Mutating a minibinder against an FAD-dependent oxidoreductase from Lactobacillaceae

Target sequence (possibly one domain of the protein): MIKIGIHYDAHGIQVNDYLQTNIDHIYATGDVVAKSQPKITPVAIFESQYLAHQFTNETSEPINYPAIATTVFTMPRISQVGINIAAAKQDSRYTIENFDYTNDWYRQVGNDNAGSLILAFDEKNHLVGASEYSNDAVNTINGLVDMIELGVDHERVERLIYTFPSNQHSYFRKI

Starting binder: EEYIVIHSHDDYIFVDRIVKDDDNKLTIAGSASFPKSEEIGTAVLTLEDGRIFTISRNKKKVEITVEIEN

Predicted complex (target, then binder):
């Protein structure tokens, strides 16, 4: 009989980039894992799907987390996706764009113009992060998840024709 | 071939034994759980080869121990 303890820290079970613990054939997912990613249901589902792909030999690569969107249901909402905006502001590798909604005519018509959107672009001008404070933040940020994960570049953005007037069209002109 | 996956859902810690069959399909062959709120909890699974996998919680700190015996 051999007793082997699973390695863990203050944040959870320690795993490598394959979600393996220090014990052969033992894996961990979800909020029990020591990780920097948000401990939310959609991320745990992604991790479980990754393990299924690994176990069935559909992948031999380390886990590659996509951009993850989160929201705080304050009024108005605070939603974010991708790299941390506060950290990106301190890092010259990123370009920050800030859009104040106060004077946005469409949001003014709807009496819902409190808030702002902050975008972060990498050195190749790809959108890599966003944070929005507004009543519509969840919807805005979900649309930006698609732009980030599908690799929508500036040339492809020109082909995106949204309904008008709309909140989506309003912030899209700033990308 | 079999795998052990530790995860949590709601207020429980789950330990699942997953088996891959000859058709490369995965099934949950065993599952054990204990509440996160219990001071002392134990989940025990017997592997197909006779090895015993035990996960224990002691107090409000999670201590995970695997006992491997033939």
């Amino acid at each position: 009989m051999i007793k082997i303890g699973i390695h863990y820290d203050a944040h959870g079970i320690q795993v490598n980039d394959y979600l393996q613990t220090n014990i052969d054939h033992i894996y961990a997912t979800g909020d029990v894992v020591a990780k920097s990613q948000p401990k939310i249901t959609p991320v745990a589902i992604f991790e479980s799907q990754y393990l299924a792909h690994q176990f069935t030999n559909e992948t031999s690569e380390p886990i590659n987390y996509p951009a993850i969107a989160t929201t705080v249901f304050t009024m108005p909402r605070i939603s974010q996706v991708g790299i941390n905006i506060a950290a990106a502001k301190q890092d010259s590798r990123y370009t920050i764009e800030n859009f104040d909604y106060t004077n946005d005519w469409y949001r003014q018509v709807g009496n819902d113009n409190a808030g702002s959107l902050i975008l972060a672009f990498d050195e190749k001008n790809h959108l890599v992060g966003a944070s929005e404070y507004s009543n519509d933040a969840v919807n805005t940020i979900n649309g930006l998840v698609d732009m980030i994960e599908l690799g929508v570049d500036h040339e492809r953005v020109e082909r995106l024709i949204y309904t008008f007037p709309s909140n989506q069209h309003s912030y899209f002109r700033k990308i | 071939e079999e795998y052990i996956v530790i995860h949590s859902h709601d207020d429980y810690i789950f330990v699942d034994r997953i088996v891959k069959d000859d058709d490369n399909k995965l099934t949950i062959a065993g599952s054990a759980s204990f509440p996160k709120s219990e001071e002392i909890g134990t989940a025990v699974l017997t592997l197909e080869d006779g090895r015993i996998f035990t996960i224990s919680r002691n107090k409000k700190k999670v201590e995970i121990t695997v006992e491997i015996e033939n």

All structures and binding changes here are computational predictions rather than experimental observations.

1. Mutating I to K at position 6 and S to T at position 8 was predicted to weaken binding greatly relative to the starting binder, the initial reference. Binder I6, in strand 1, had packed against target I13, I26 and A28, with backbone hydrogen bonds to Y27 and T29. Binder S8 had hydrogen-bonded to target D31. The mutant could not be placed reliably. I suspect the charge in a hydrophobic patch, though the mutations were not separated.

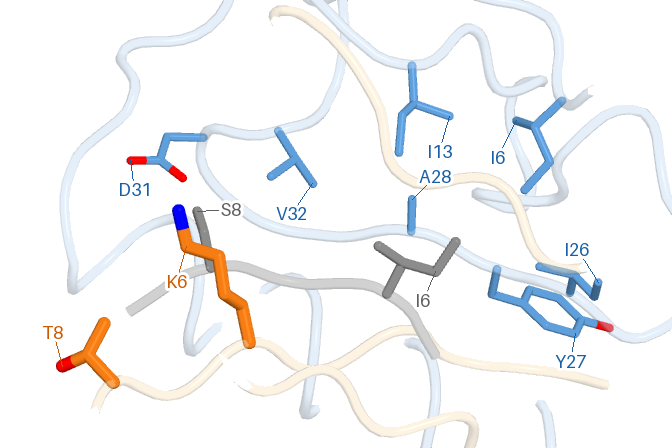
I6K and S8T, laid onto the earlier pose near target I13, I26, A28 and D31, with old side chains gray, new ones orange and target residues blue. Here and below, any dashes link polar atoms that lie close in one sampled model; only those that persist from model to model count as bonds in the text.

2. Here's what S to M at position 8 and E to Y at position 63 did in the model: they kept affinity about the same. Methionine traded the hydrogen bond for packing on target D31 and V32, and binder K36 lost its salt bridge to D31. In strand 6, E63 had only grazed target Y8, and the tyrosine found no lasting contact. The new packing may have offset the polar losses. The reference stayed.

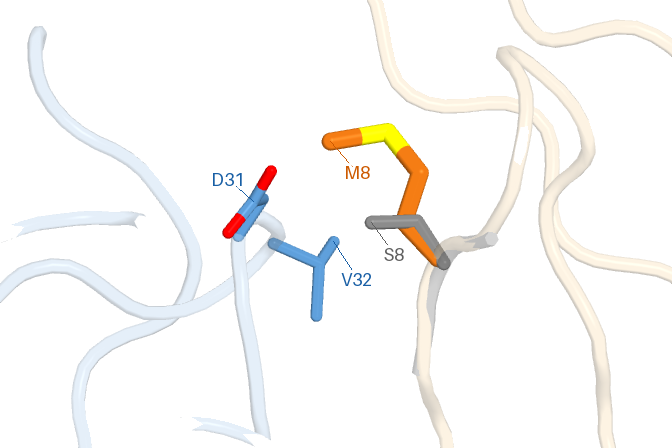
S8M beside target D31 and V32.

3. Under F to V at position 53 and I to L at position 55, predicted affinity went up. Both sit in strand 5. F53 had packed on target I26, whereas valine made no persistent contact, nor did either residue at 55. Binder E63 settled against target Y8, and binder I64 came off target I6. These contacts don't explain the gain, and neither mutation can be credited alone. This design became the reference.

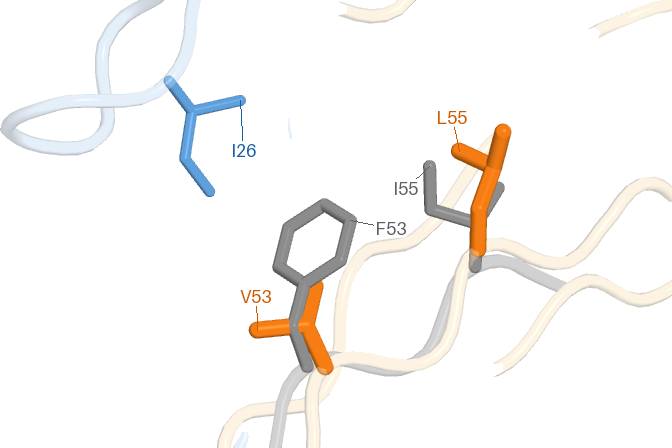
F53V and I55L, with target I26.

4. The design with I to E at position 6 and E to P at position 63 was set against the new reference, and its modelled binding was far inferior. With no reliable pose, the packing of binder I6 and E63 had nothing definite replacing it. Glutamate would bring a charge to target I13, I26 and A28, while proline lacks the backbone NH used in strand pairing. Either could have done the damage, and both were dropped.

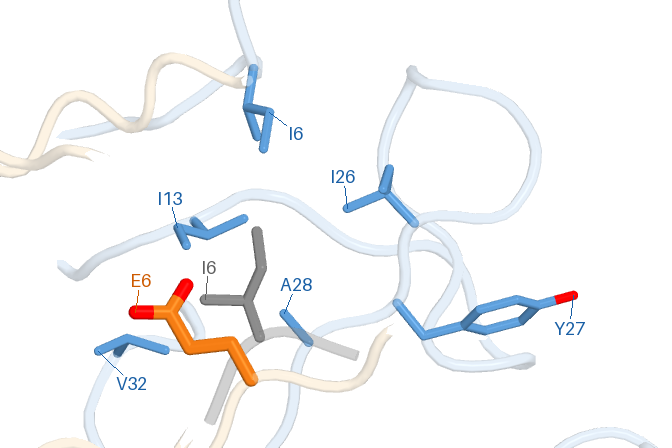
I6E near target I13, I26 and A28.

5. For Y to K at position 3 with I to V at position 64, the predicted outlook was neutral. Lysine packed on target Y27 and F55 as tyrosine had, presumably through its aliphatic stem. In strand 6, I64 had touched target I13, while valine packed on target I6 and hydrogen-bonded to its backbone. Binder I68 lost its backbone bond to target I2, among other shifts. The contacts seemed merely rearranged, and the reference stood.

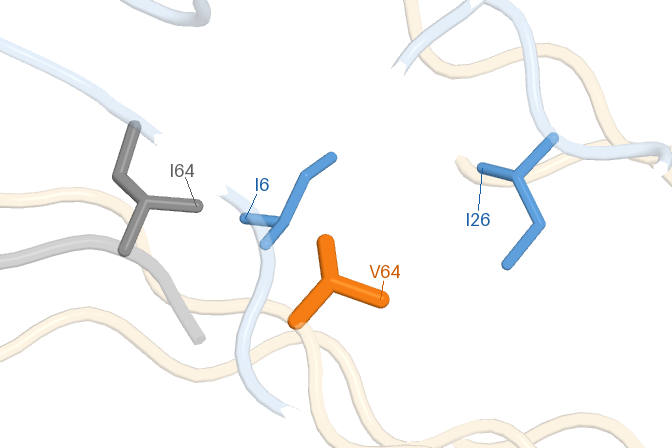
I64V near target I6 and I26, with the old binder laid onto the new pose.

6. Introducing S to A at position 8 left predicted affinity essentially unchanged. Alanine has no hydroxyl to bond with target D31, and it only brushed T29, D31 and V32. Since this was a single mutation, it suggests that the serine's hydrogen bond was worth little, perhaps because water can satisfy the same groups. Serine stayed.

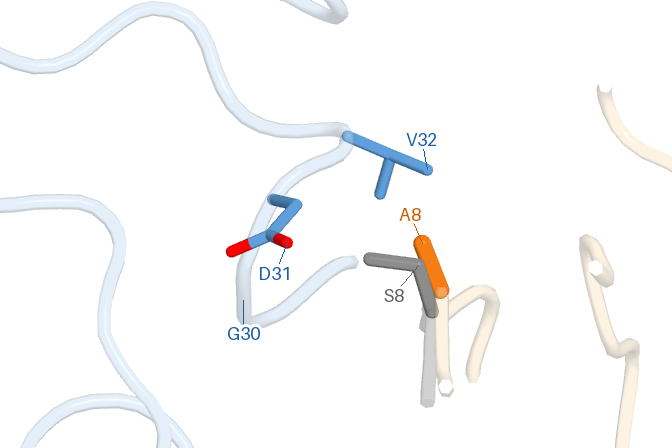
S8A beside target G30, D31 and V32.

7. My reading of the prediction is that E to L at position 63 left binding about where it was. Glutamate and leucine both packed on target Y8. The ring apparently accepted either side chain's carbons, with no reward for removing the charge, so the mutation was not kept.

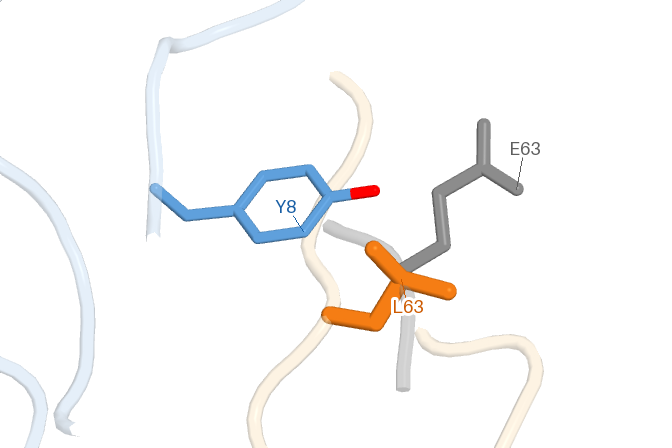
E63L next to target Y8.

8. Here's what E to L at position 1 and N to Q at position 24 did to computed affinity: very little. Both residues at the binder's N-terminus just skimmed target H25. N24, in strand 3, had packed on target T56 and hydrogen-bonded to its backbone, while the longer glutamine only grazed F55, T56 and N57. That bond looked dispensable, and the reference stayed.

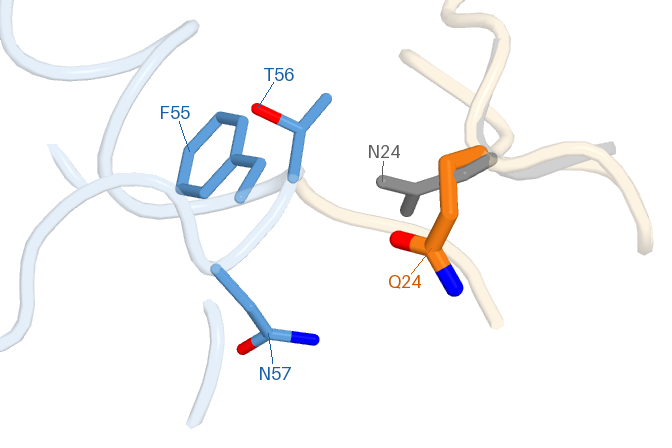
N24Q near target F55, T56 and N57.

9. Under Y to F at position 3 and L to F at position 26, predicted affinity went down. F3 preserved the packing on target Y27 and F55. L26, in strand 3, had rested on A52, F55 and T56 of the target helix, but phenylalanine lost A52. Since position 3 had tolerated lysine, I suspect the rigid ring at 26 fitted the helix poorly, though it was not tested alone. Both were discarded.

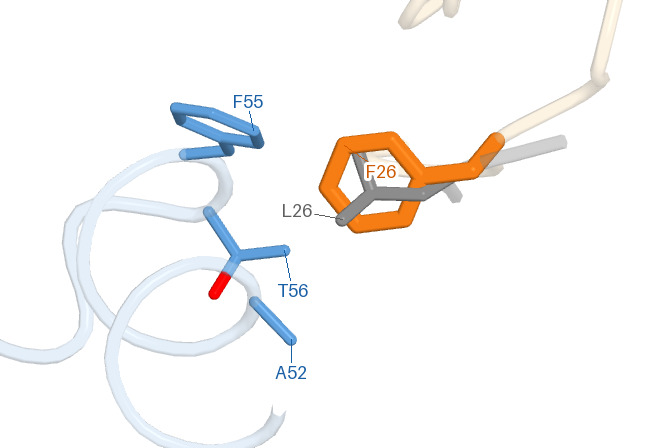
L26F with target A52, F55 and T56.

10. With E to Q at position 67 and I to L at position 68, modelled binding was indistinguishable from the reference. Glutamine packed on target K3 as glutamate had, so the charge seemed unimportant. I68 had formed a backbone hydrogen bond with target I2, which leucine only touched lightly. This end of strand 6 apparently tolerated some loosening. Neither mutation was carried forward.

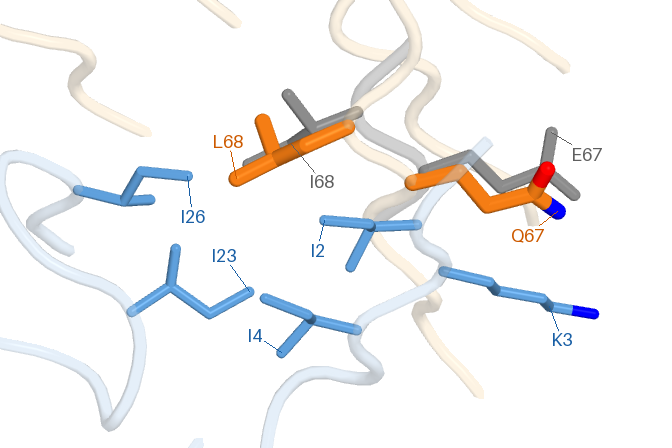
I68L and E67Q near target I2, K3 and I4.

11. For I to F at position 6 with E to A at position 67, the predicted outlook was negative. Phenylalanine kept the isoleucine's packing partners and backbone bonds, while position 67 moved from target K3 to M1. Binder E63 gained a salt bridge to target K3, but binder V66 lost its backbone bond to target I4. The larger ring may have disturbed the neighboring strand, although alanine could have contributed. The reference stood.

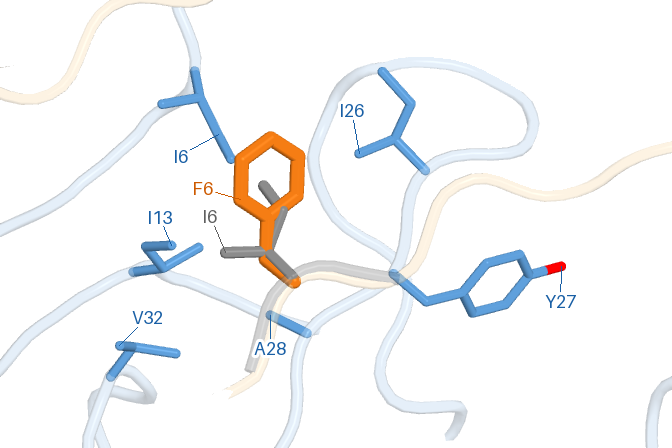
I6F among target I13, I26 and A28.

12. Introducing S to R at position 8 decreased predicted affinity. Arginine replaced the hydrogen bond to target D31 with packing and a salt bridge, while binder K36 lost its own bridge to D31. That loss had also occurred with methionine at no net cost, so the contacts don't fully explain the drop. Perhaps confining and desolvating a long charged side chain cost more than the swapped bridge returned. Serine stayed.

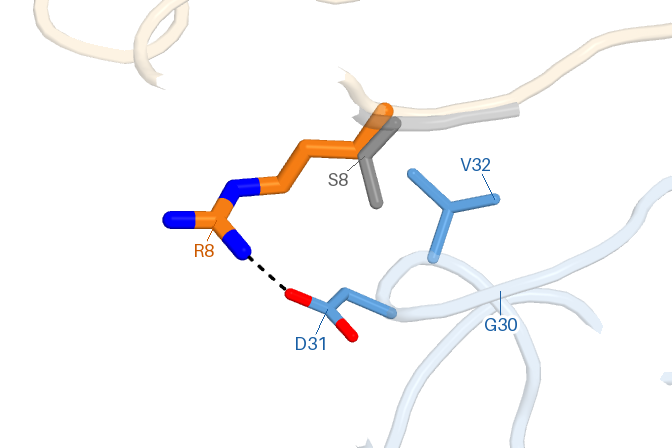
S8R beside target G30, D31 and V32.

13. The model's estimate was that I to F at position 6 with E to D at position 63 weakened binding. Phenylalanine kept the old contacts and also reached target I6, while aspartate still packed on target Y8 and added a hydrogen bond to it. Despite these additions, both designs containing F6 had now fallen short, which suggests a poor fit for the ring without isolating it. The reference stayed.

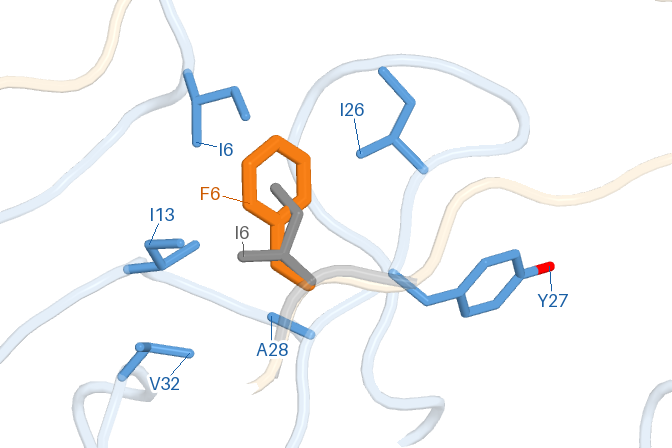
I6F near target I6, I13, I26 and A28.

14. Here's what Y to D at position 3 did to the binder: it kept predicted affinity level. Aspartate still lay against target Y27 and F55 and added a hydrogen bond to H25. Binder I18 also reached target F55, and binder I64 touched target I6. With both charges tolerated, position 3 was probably exposed enough not to need a ring. Tyrosine was retained.

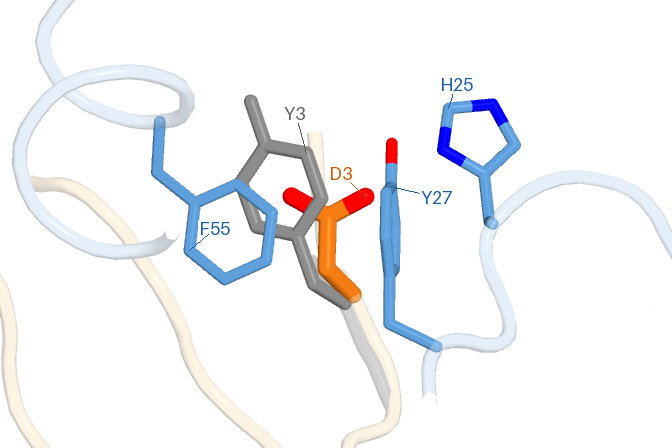
Y3D with target H25, Y27 and F55.

15. Under I to M at position 64, computed affinity went up. Isoleucine had packed only on target I13, whereas methionine reached I6, Y8 and I13 and formed a backbone hydrogen bond with target I6. Binder R57, V62 and T65 gained contacts with target Y8, D9 and K3 respectively, while binder E63 left Y8. Valine had made the same backbone bond without a net gain, so fuller side-chain packing is the likelier cause. This design became the reference.

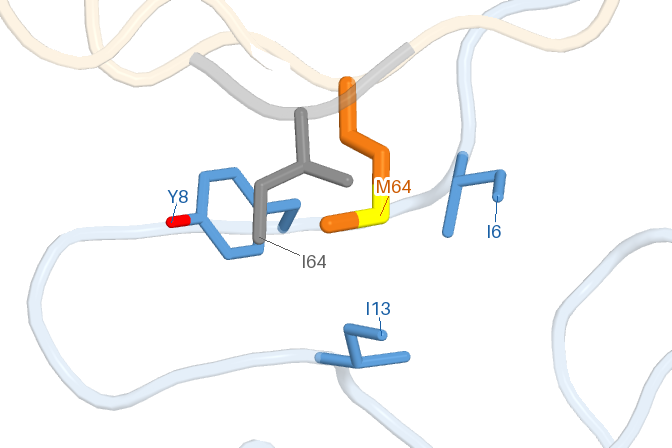
I64M among target I6, Y8 and I13.

16. The design with R to M at position 57 and M to L at position 64 was compared with that reference, and its predicted binding was much the same. M57, in strand 5, packed on target Y8 as arginine had. Leucine preserved the contacts of M64, and binder I13 picked up target V32. Unlike isoleucine and valine, leucine and methionine are unbranched at the beta carbon, which may help them span this patch. The reference stayed.

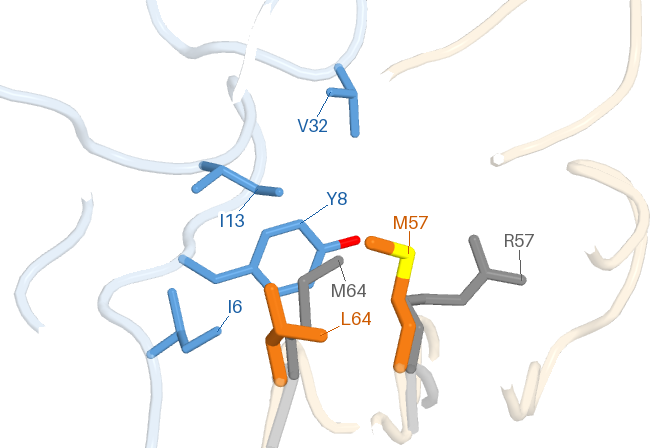
M64L and R57M near target I6, Y8 and I13.

17. For R to Y at position 57 with E to W at position 67, the predicted outlook was negative. Tyrosine did not maintain the arginine's contact with target Y8, and binder V62 came off target D9. Tryptophan packed on target M1 and K3, where glutamate had touched only M1, and binder I68 and N70 gained contacts nearby. Those additions may not have repaid the losses around Y8, though the mutations were not separated. Neither was kept.

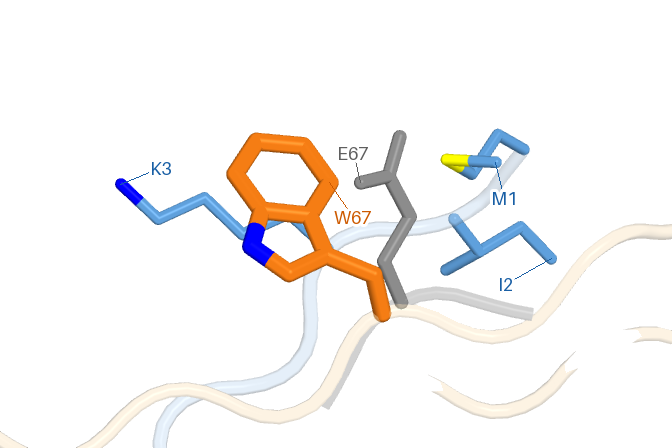
E67W with target M1, I2 and K3.

The best design was number 15, carrying F to V at position 53, I to L at position 55 and I to M at position 64. It had a confidently modelled interface and was predicted to bind far better than the starting binder.

Final sequence: EEYIVIHSHDDYIFVDRIVKDDDNKLTIAGSASFPKSEEIGTAVLTLEDGRIVTLSRNKKKVEMTVEIEN

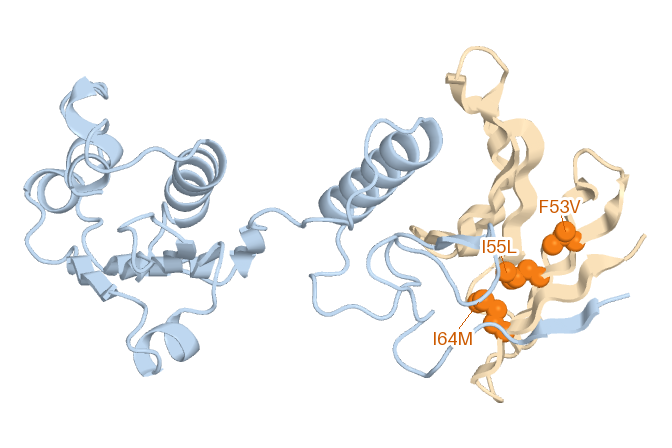
The final complex, with the target pale blue, the binder pale orange and side chains that differ from the start as orange spheres.

For this target, the predictions favor two binder strands paired to its backbone: positions 2, 4 and 6 along target H25 to T29, and positions 64, 66 and 68 along target I2 to I6. They favor aliphatic side chains over the hydrophobic surface there, with isoleucine at 6 against target I13 and I26, and methionine or probably leucine at 64 against I6, Y8 and I13. Binder I4 and V66 also packed on that surface, and V5 on the target helix, but none was varied. Leucine at 26 appeared to suit the helix, a flexible side chain at 57 suited target Y8, and V53 with L55 helped as a pair.

Binder positions 1, 3, 24 and 63 looked permissive, and position 8 accepted serine, alanine or methionine. The predictions argue most against a charge at 6. They also disfavor arginine at 8 and, on evidence from double mutants, phenylalanine at 6 or 26, proline at 63, and Y57 together with W67.